A binder for this site on the DUF6941 family protein must recognize a largely polar surface, where acidic and basic side chains lie side by side on strands and loops, with few hydrophobic groups among them. Burying such a surface strips away water, a cost that well-placed hydrogen bonds and ion pairs must repay. All structures and outcomes described here are model predictions, plausible but untested by experiment.

The target sequence is: MTDNEKAIFKIIVSDGVEGTGQPGTPPMIIGPTLTLNMPVVPTALSFNVAVLAYKMDFSEPQKLQLSIISHDKPTESIQTIAGNLPAMTGPVGTMVFNFGVHNTVFHKVGAYDVLVSINDKEVARDTFWTTNTGSTNGTNKDISRD

The starting antibody Fv is: VH: DVQLQESGPSLVKPSQTLSLTCSVTGDSITLNHGSWIRKFPGNRLEYMGFVLTESYKYYNPSLKSRISITRDTSKNQYYLDLNSVTTEDTATYYCANNDQGYWGQGTLVTVSA VL: DIVLTQSPATLSVTPGNSVSLSCRASQSVDEYLHWYQQKSHESPRLLIKYASISLSGIPSRFSGSGSGTDFTLSINSVETEDFGMYFCQQDYGLTVTFGGGTKLEIK

Backbone model:
């Protein structure tokens, strides 16, 4: 029985993930965002959900599960993804799990929850939004003055 | 095929707690919303609530102080507890898988002294 | 709460004729309106979701229409197996409610 009570999880919604071309290096998360643009409503979207884990227990096989749920219809999920993790030697630092969310129909502009579970126990939850503005997803502003 | 089946007492005395079990076969309940719905005499349906995870659940406000909906993924079961019942709680109780739209056969529970 | 009002309460029809069942919501539920059939001694069966989307295996004589507050279930050329109760249900947001039902019976 694995024990993830002390583990820390963070969720990042992004446009995608790309390898660096260097073996053994972590992938780059492309276009981290709070919002996904719907060019028409409804539409299917493809995107990435990265789950960052620190102090996760890898000593036994585990289930990793993700649900996406509209705030407008919380009685059902618009997407579910599950995977099995074998027992393994975990990293000292951060493990990154990337979930490719593919061709998922979004019915409305609005708020959506991402729920992440390990072995049927919810470990993380966060919200993202869809918009219908026609503008590009995400902008950057450098706040550092150094 | 996914099947849901309700089980529990058919007769409960007023002021007691009504406890029902929903046993699910043919699929895991882990990623599904499990719901309870009841049908009163006269064919009125009332949605009682759902559970997805231990921390992602909903209870009908009309029942909020009396109801608990839980699950056990190792047994693949949902549970309904309704405390402080009265004769007005006499109904056929259904469990359902919201995500796939499957309902159990229902179980009649009568509340009488 | 969002109240769903179904009319008529009872609809008598000769097999082979077509019928329409009405469901009106007290406020907009957008397209989050669903239709169930319940035959005697059976559990409810989902026919139409999101106002107009038929589930796999549902006979083509069943169709749904409407949005917002006014919704219709149509049954073209009613068959004897279609008699029973029909409920509309909304699940816009956390508030889930059912209509009072329409009984479809043989004339």
């Amino acid at each position: 029985m694995t024990d993830n009570e002390k583990a820390i999880f963070k969720i990042i919604v992004s446009d995608g993930v790309e390898g660096t071309g260097q073996p053994g290096t972590p992938p780059m998360i492309i276009g981290p965002t709070l919002t996904l643009n719907m060019p028409v409503v409804p539409t299917a979207l493809s995107f990435n959900v990265a789950v960052l884990a620190y102090k996760m227990d890898f000593s036994e096989p585990q289930k990793l599960q993700l649900s996406i749920i509209s705030h407008d219809k919380p009685t059902e999920s618009i997407q579910t993804i599950a995977g099995n993790l074998p027992a393994m030697t975990g990293p000292v630092g951060t493990m990154v799990f990337n979930f490719g969310v593919h061709n998922t129909v979004f019915h409305k502009v609005g708020a959506y929850d991402v729920l992440v579970s390990i072995n049927d126990k919810e470990v993380a939850r966060d919200t993202f939004w869809t918009t219908n503005t026609g503008s590009t997803n995400g902008t950057n502003k450098d706040i550092s003055r150094d | 095929d996914v099947q849901l089946q309700e089980s529990g007492p058919s007769l409960v005395k007023p002021s007691q707690t009504l406890s029902l079990t929903c046993s699910v076969t043919g699929d895991s309940i882990t990623l599904n919303h499990g719901s309870w719905i009841r049908k009163f005499p006269g064919n009125r349906l009332e949605y009682m609530g759902f559970v997805l995870t231990e921390s992602y659940k909903y209870y009908n406000p009309s029942l909020k102080s009396r109801i608990s909906i839980t699950r056990d993924t190792s047994k693949n079961q949902y549970y309904l507890d309704l405390n402080s019942v009265t004769t007005e709680d006499t109904a056929t109780y259904y469990c359902a898988n919201n995500d796939q739209g499957y309902w159990g056969q229902g179980t009649l529970v009568t509340v009488s002294a | 709460d969002i109240v769903l009002t179904q009319s008529p309460a009872t609809l008598s029809v000769t097999p082979g004729n077509s019928v329409s069942l009405s469901c009106r919501a007290s406020q907009s539920v957008d397209e989050y309106l669903h239709w169930y059939q319940q035959k005697s001694h059976e559990s409810p069966r989902l026919l139409i979701k999101y106002a107009s989307i038929s589930l796999s295996g549902i006979p083509s004589r069943f169709s749904g229409s409407g949005s917002g507050t006014d919704f219709t279930l149509s049954i073209n050329s009613v068959e004897t197996e279609d008699f029973g109760m029909y409920f509309c249900q909304q699940d816009y947001g956390l508030t889930v409610t059912f209509g009072g039902g329409t009984k479809l019976e043989i004339k």

Binder residues carry the prefix HC (heavy chain) or LC (light chain), and unprefixed residues belong to the target. Numbering is sequential along each chain and follows no antibody scheme.

The first variant changes HC threonine 30 to methionine in CDR-H1 and LC glutamate 31 to aspartate in CDR-L1. The threonine hydrogen-bonds to Asp120, while the glutamate only grazes Lys108. If the binder undergoes both substitutions, its complex is predicted to form more readily, and this becomes the working design. HC Met30 lies against Lys63, Gln65 and Ala82, LC Asp31 bonds to His107 and pairs with Lys108, and the backbone of HC Glu54 takes up Asp120. Broader nonpolar contact or a better-placed carboxylate could each explain the gain.

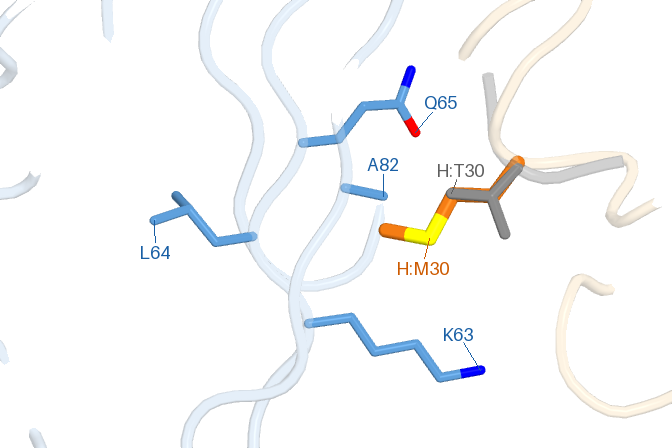
HC threonine 30 to methionine near Lys63, Gln65 and Ala82, overlaid in the new pose, with the old side chain gray, the new one orange and target residues blue. Only one of the repeated predictions is pictured each time, with dashes for its possible hydrogen bonds; the discussion ignores those that don't recur across predictions.

The next variant changes HC leucine 31 to serine, HC serine 55 to threonine, HC aspartate 99 to asparagine and LC aspartate 91 to glutamine. The HC residues touch Thr80, Glu122, and Glu76 and Ser77, respectively. LC Asp91, in CDR-L3, pairs with Lys73 but sits near Glu76. If the binder takes on this set, its engagement will likely be enhanced, and all four are carried forward. LC Gln91 hydrogen-bonds to Thr75 and HC Thr55 rests on Lys121, while HC Ser31 and HC Asn99 make little contact. Removing negative charge near Glu76 plausibly helps, although no substitution is isolated.

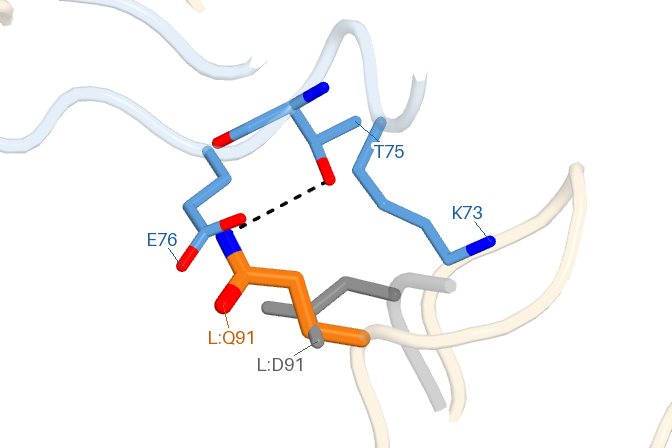
LC aspartate 91 to glutamine, with Lys73, Thr75 and Glu76.

HC serine 31 to arginine is then combined with HC tyrosine 58 to tryptophan, LC tyrosine 32 to arginine and LC tyrosine 92 to phenylalanine. The serine skims Thr80 and Ala82, HC Tyr58 meets Thr75, and both LC tyrosines lie against Lys73, with LC Tyr32 also reaching Glu76, His107 and Lys108. The predicted effect on binding is strongly unfavorable, and the working design stands. No reliable pose emerges, so repulsion between LC Arg32 and the lysines is only a conjecture.

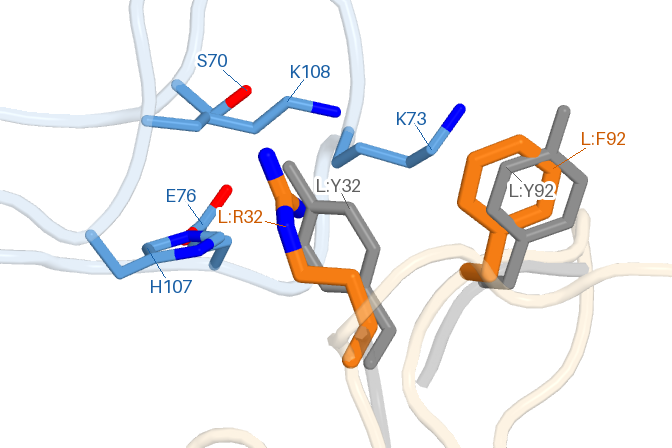
LC tyrosine 32 to arginine and LC tyrosine 92 to phenylalanine, overlaid on the earlier pose near Lys73, Glu76 and Lys108.

Another variant pairs HC methionine 30 to serine with LC tyrosine 50 to serine. The methionine covers Lys63 and Ala82, and the CDR-L2 tyrosine bonds to Glu76 and touches His107. Per the model, the pair probably impairs recognition severely, and it is dropped. The binder cannot be placed with confidence, perhaps because serine is too short to replace either set of contacts.

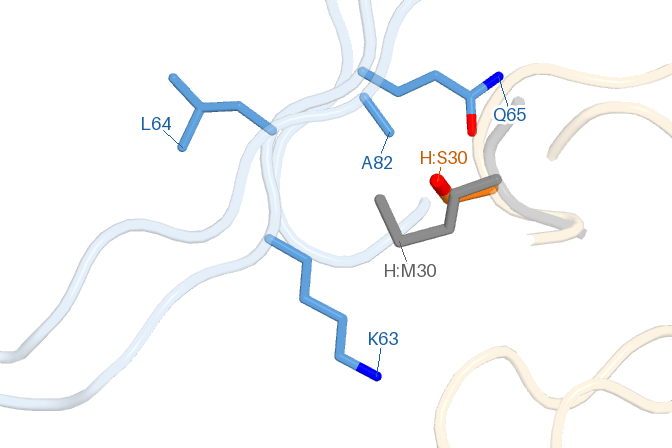
HC methionine 30 to serine, overlaid on the earlier pose near Lys63, Gln65 and Ala82.

LC aspartate 31 to arginine and LC valine 96 to serine alter a hydrogen-bond partner of His107 and a nonpolar neighbor of Thr75. Introduced into the binder, they give a predicted affinity that is badly compromised, and neither is kept. The geometry is uncertain, but a positive charge near Lys108 and reduced cover for Thr75 are both possible causes.

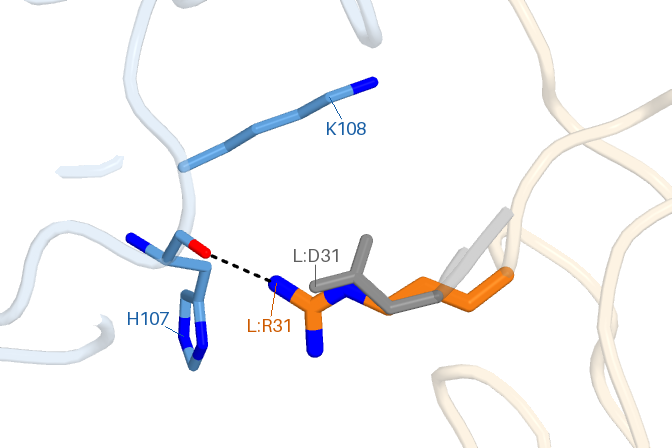
LC aspartate 31 to arginine, with His107 and Lys108.

The following variant changes HC histidine 33 to glutamine and LC tyrosine 50 to aspartate. The CDR-H1 histidine rests on Ser77, and the tyrosine contacts Glu76 and His107. With these substitutions, the complex is expected to form more readily, and both enter the working design. HC Gln33 hydrogen-bonds to the backbone of Thr75 and Ser77, and LC Asp50 forms a salt bridge with Lys73. These interactions appear to outweigh the contacts lost at His107, and an aromatic ring seems dispensable at LC position 50.

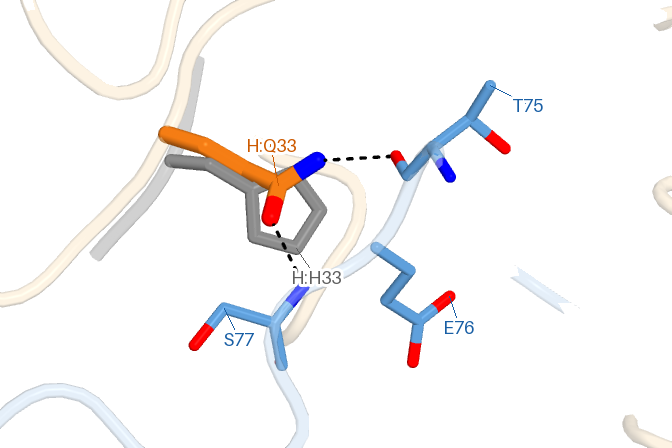
HC histidine 33 to glutamine, with Thr75, Glu76 and Ser77.

Next come HC methionine 30 to phenylalanine, HC serine 31 to methionine, HC tyrosine 58 to aspartate and LC isoleucine 53 to valine. HC Met30 contacts Lys63, Gln65 and Ala82, the serine skims Thr80 and Ala82, the tyrosine now lacks a stable partner, and the isoleucine touches His107. If the binder takes these on, modelled engagement is greatly impaired, and they are rejected. The antibody adopts a different pose, with its new CDR-H1 side chains against a patch that includes Val17, Phe97 and Phe99. The added hydrophobic bulk may favor this competing surface.

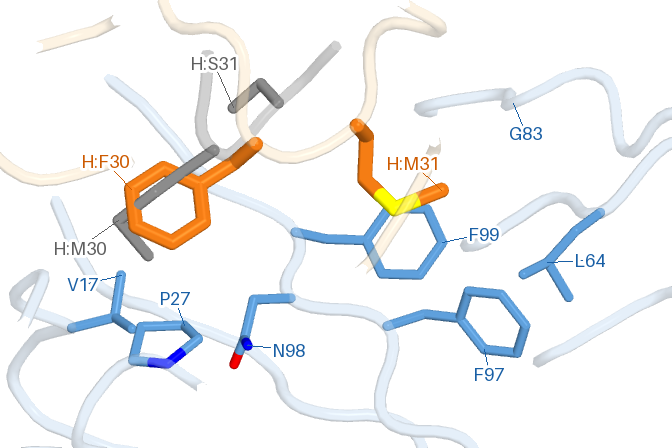
HC methionine 30 to phenylalanine and HC serine 31 to methionine, overlaid in the new pose near Val17, Pro27, Phe97, Asn98 and Phe99.

Within CDR-H2, HC phenylalanine 50 to glycine and HC leucine 52 to valine replace side chains that lie against Thr75 and Ser77. The computed effect on binding is markedly unfavorable, leaving the working design unchanged. HC Gly50 holds no lasting contact, HC Val52 bonds to Gln65 through its backbone, and neighboring residues lose contacts with Asp120 and Lys121. The larger side chains probably help seat the whole loop.

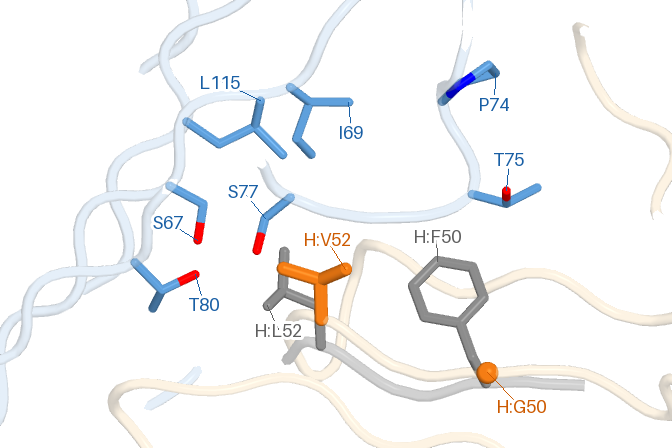
HC leucine 52 to valine and HC phenylalanine 50 to glycine, with Pro74, Thr75 and Ser77.

HC serine 31 to threonine is paired with LC tyrosine 92 to serine. The original serine lies at the margin by Thr80 and Ala82, and the tyrosine rests on Asp72. Per the model, this probably leaves recognition intact, and the working design is retained. Both new residues only brush the same partners, suggesting that the ring on Asp72 contributes little.

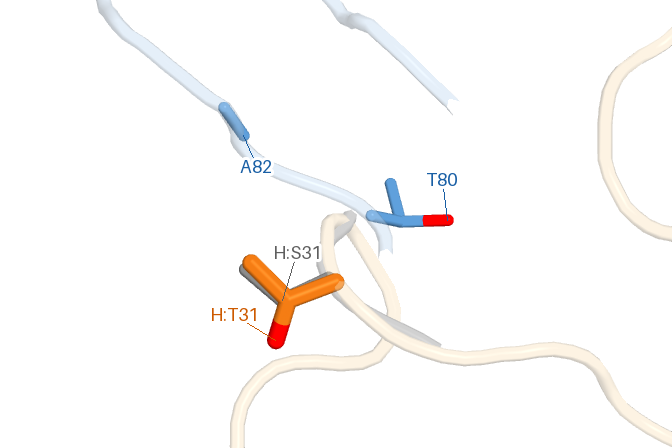
HC serine 31 to threonine, with Thr80 and Ala82.

LC aspartate 50 to serine and LC glycine 93 to alanine involve the salt bridge to Lys73 and a main-chain hydrogen bond to Asp72. Together they give a predicted affinity that is severely compromised, and they are discarded. No dependable pose is found. Loss of the ion pair may be responsible, as may a methyl group constraining the CDR-L3 backbone.

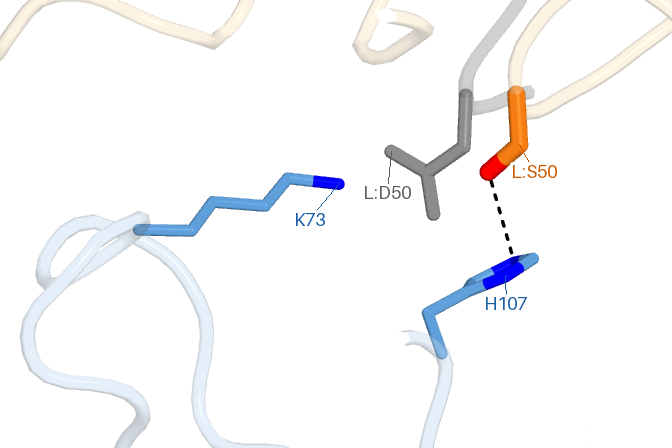
LC aspartate 50 to serine, with Lys73 and His107.

HC serine 31 to threonine returns alongside HC phenylalanine 50 to leucine, at positions that respectively graze Thr80 and Ala82 and cover Thr75. If the binder undergoes both, its complex is predicted to form about as readily, and neither is adopted. The threonine stays peripheral and the leucine still covers Thr75, so nonpolar bulk seems sufficient there without aromaticity.

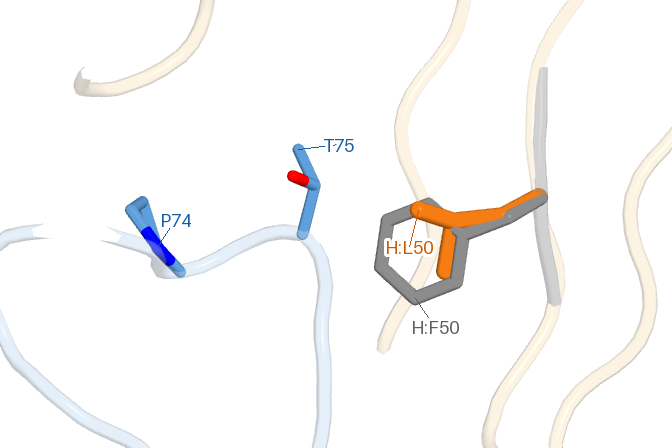
HC phenylalanine 50 to leucine, with Pro74 and Thr75.

A further variant joins HC serine 31 to threonine, at the same margin, with HC tyrosine 56 to phenylalanine, LC aspartate 30 to asparagine and LC tyrosine 32 to valine. HC Tyr56 lies on Ile69 and Leu115 and bonds to the Pro74 backbone, LC Asp30 pairs with Lys108, and LC Tyr32 contacts Asp72, Lys73 and Lys108. Engagement will likely be much impaired, so the working design stays. HC Phe56 keeps the hydrophobic contacts without the hydrogen bond, LC Asn30 loses the ion pair, and LC Val32 reaches only Lys73. These losses are likelier causes than the previously tolerated threonine.

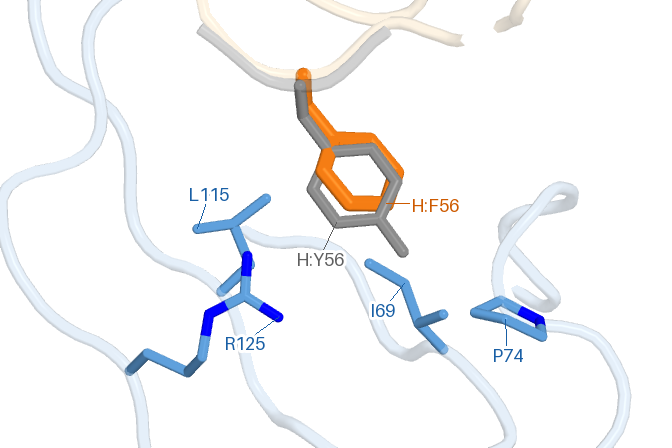
HC tyrosine 56 to phenylalanine, with Ile69, Pro74 and Leu115.

HC serine 31 to methionine is also combined with HC phenylalanine 50 to glutamine, HC threonine 53 to arginine and LC aspartate 30 to serine. The serine is peripheral, and the others contact Thr75, Asp120 and Lys108, respectively. The predicted effect on binding is highly unfavorable, and the variant is set aside. Without a trustworthy pose, contacts cannot explain the result.

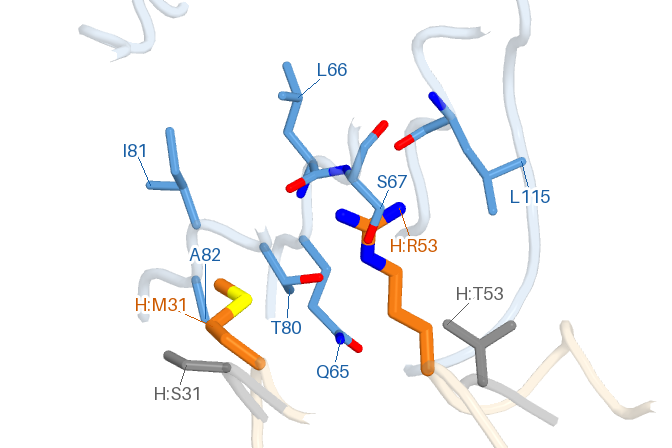
HC threonine 53 to arginine and HC serine 31 to methionine, overlaid on the earlier pose near Gln65, Thr80, Ala82 and Leu115.

HC threonine 53 to glutamine accompanies LC aspartate 30 to tyrosine, LC lysine 49 to histidine in the framework, and LC glycine 93 to tyrosine. The original residues engage Asp120, Lys108, Glu76 and Asp72, respectively. Per the model, the set probably impairs recognition greatly, and it is not kept. The pose shifts, with HC Gln53 bonding to Ser117 and LC Tyr93 keeping its main-chain bond while touching Pro74. The salt bridges made by LC positions 30 and 49 disappear, which may outweigh these additions.

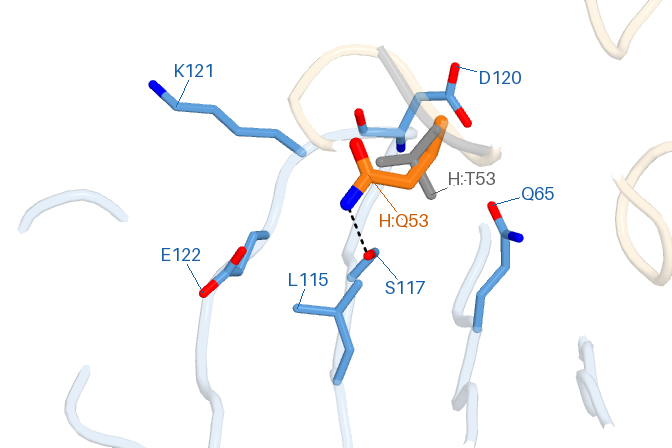
HC threonine 53 to glutamine, with Ser117 and Asp120.

The best design overall is the sixth variant, carrying HC Met30, HC Ser31, HC Gln33, HC Thr55, HC Asn99, LC Asp31, LC Asp50 and LC Gln91. It is predicted to bind far better than the start, through a confidently modelled interface.

Its sequence is: VH: DVQLQESGPSLVKPSQTLSLTCSVTGDSIMSNQGSWIRKFPGNRLEYMGFVLTETYKYYNPSLKSRISITRDTSKNQYYLDLNSVTTEDTATYYCANNNQGYWGQGTLVTVSA VL: DIVLTQSPATLSVTPGNSVSLSCRASQSVDDYLHWYQQKSHESPRLLIKDASISLSGIPSRFSGSGSGTDFTLSINSVETEDFGMYFCQQQYGLTVTFGGGTKLEIK

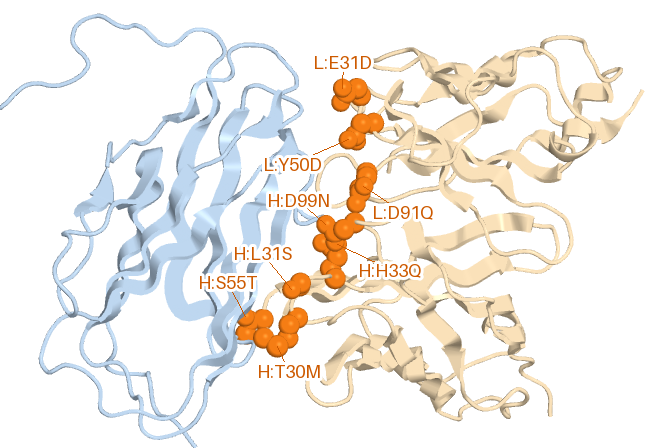
The final complex, with the target pale blue, the binder pale orange and side chains that differ from the start as orange spheres.

The predictions favor a binder that surrounds the target loop from Asp72 to Ser77 and places its charges selectively. Carboxylates suit LC positions 30, 31 and 50, facing Lys108 and Lys73, whereas neutral amides suit HC positions 33 and 99 and LC position 91, around Thr75, Glu76 and Ser77. Packing comes from methionine at HC position 30, phenylalanine or leucine at HC position 50, and tyrosines at HC position 56 and LC position 32, supported by main-chain bonds from HC Glu54 and LC Gly93. Small polar residues are tolerated at HC position 31 and LC position 92. Although grouped substitutions leave individual contributions uncertain, the predictions argue against arginine near the target's lysines, removal of the light-chain ion pairs, bulky residues at HC position 31, and cutting the main packing side chains down to serine or glycine.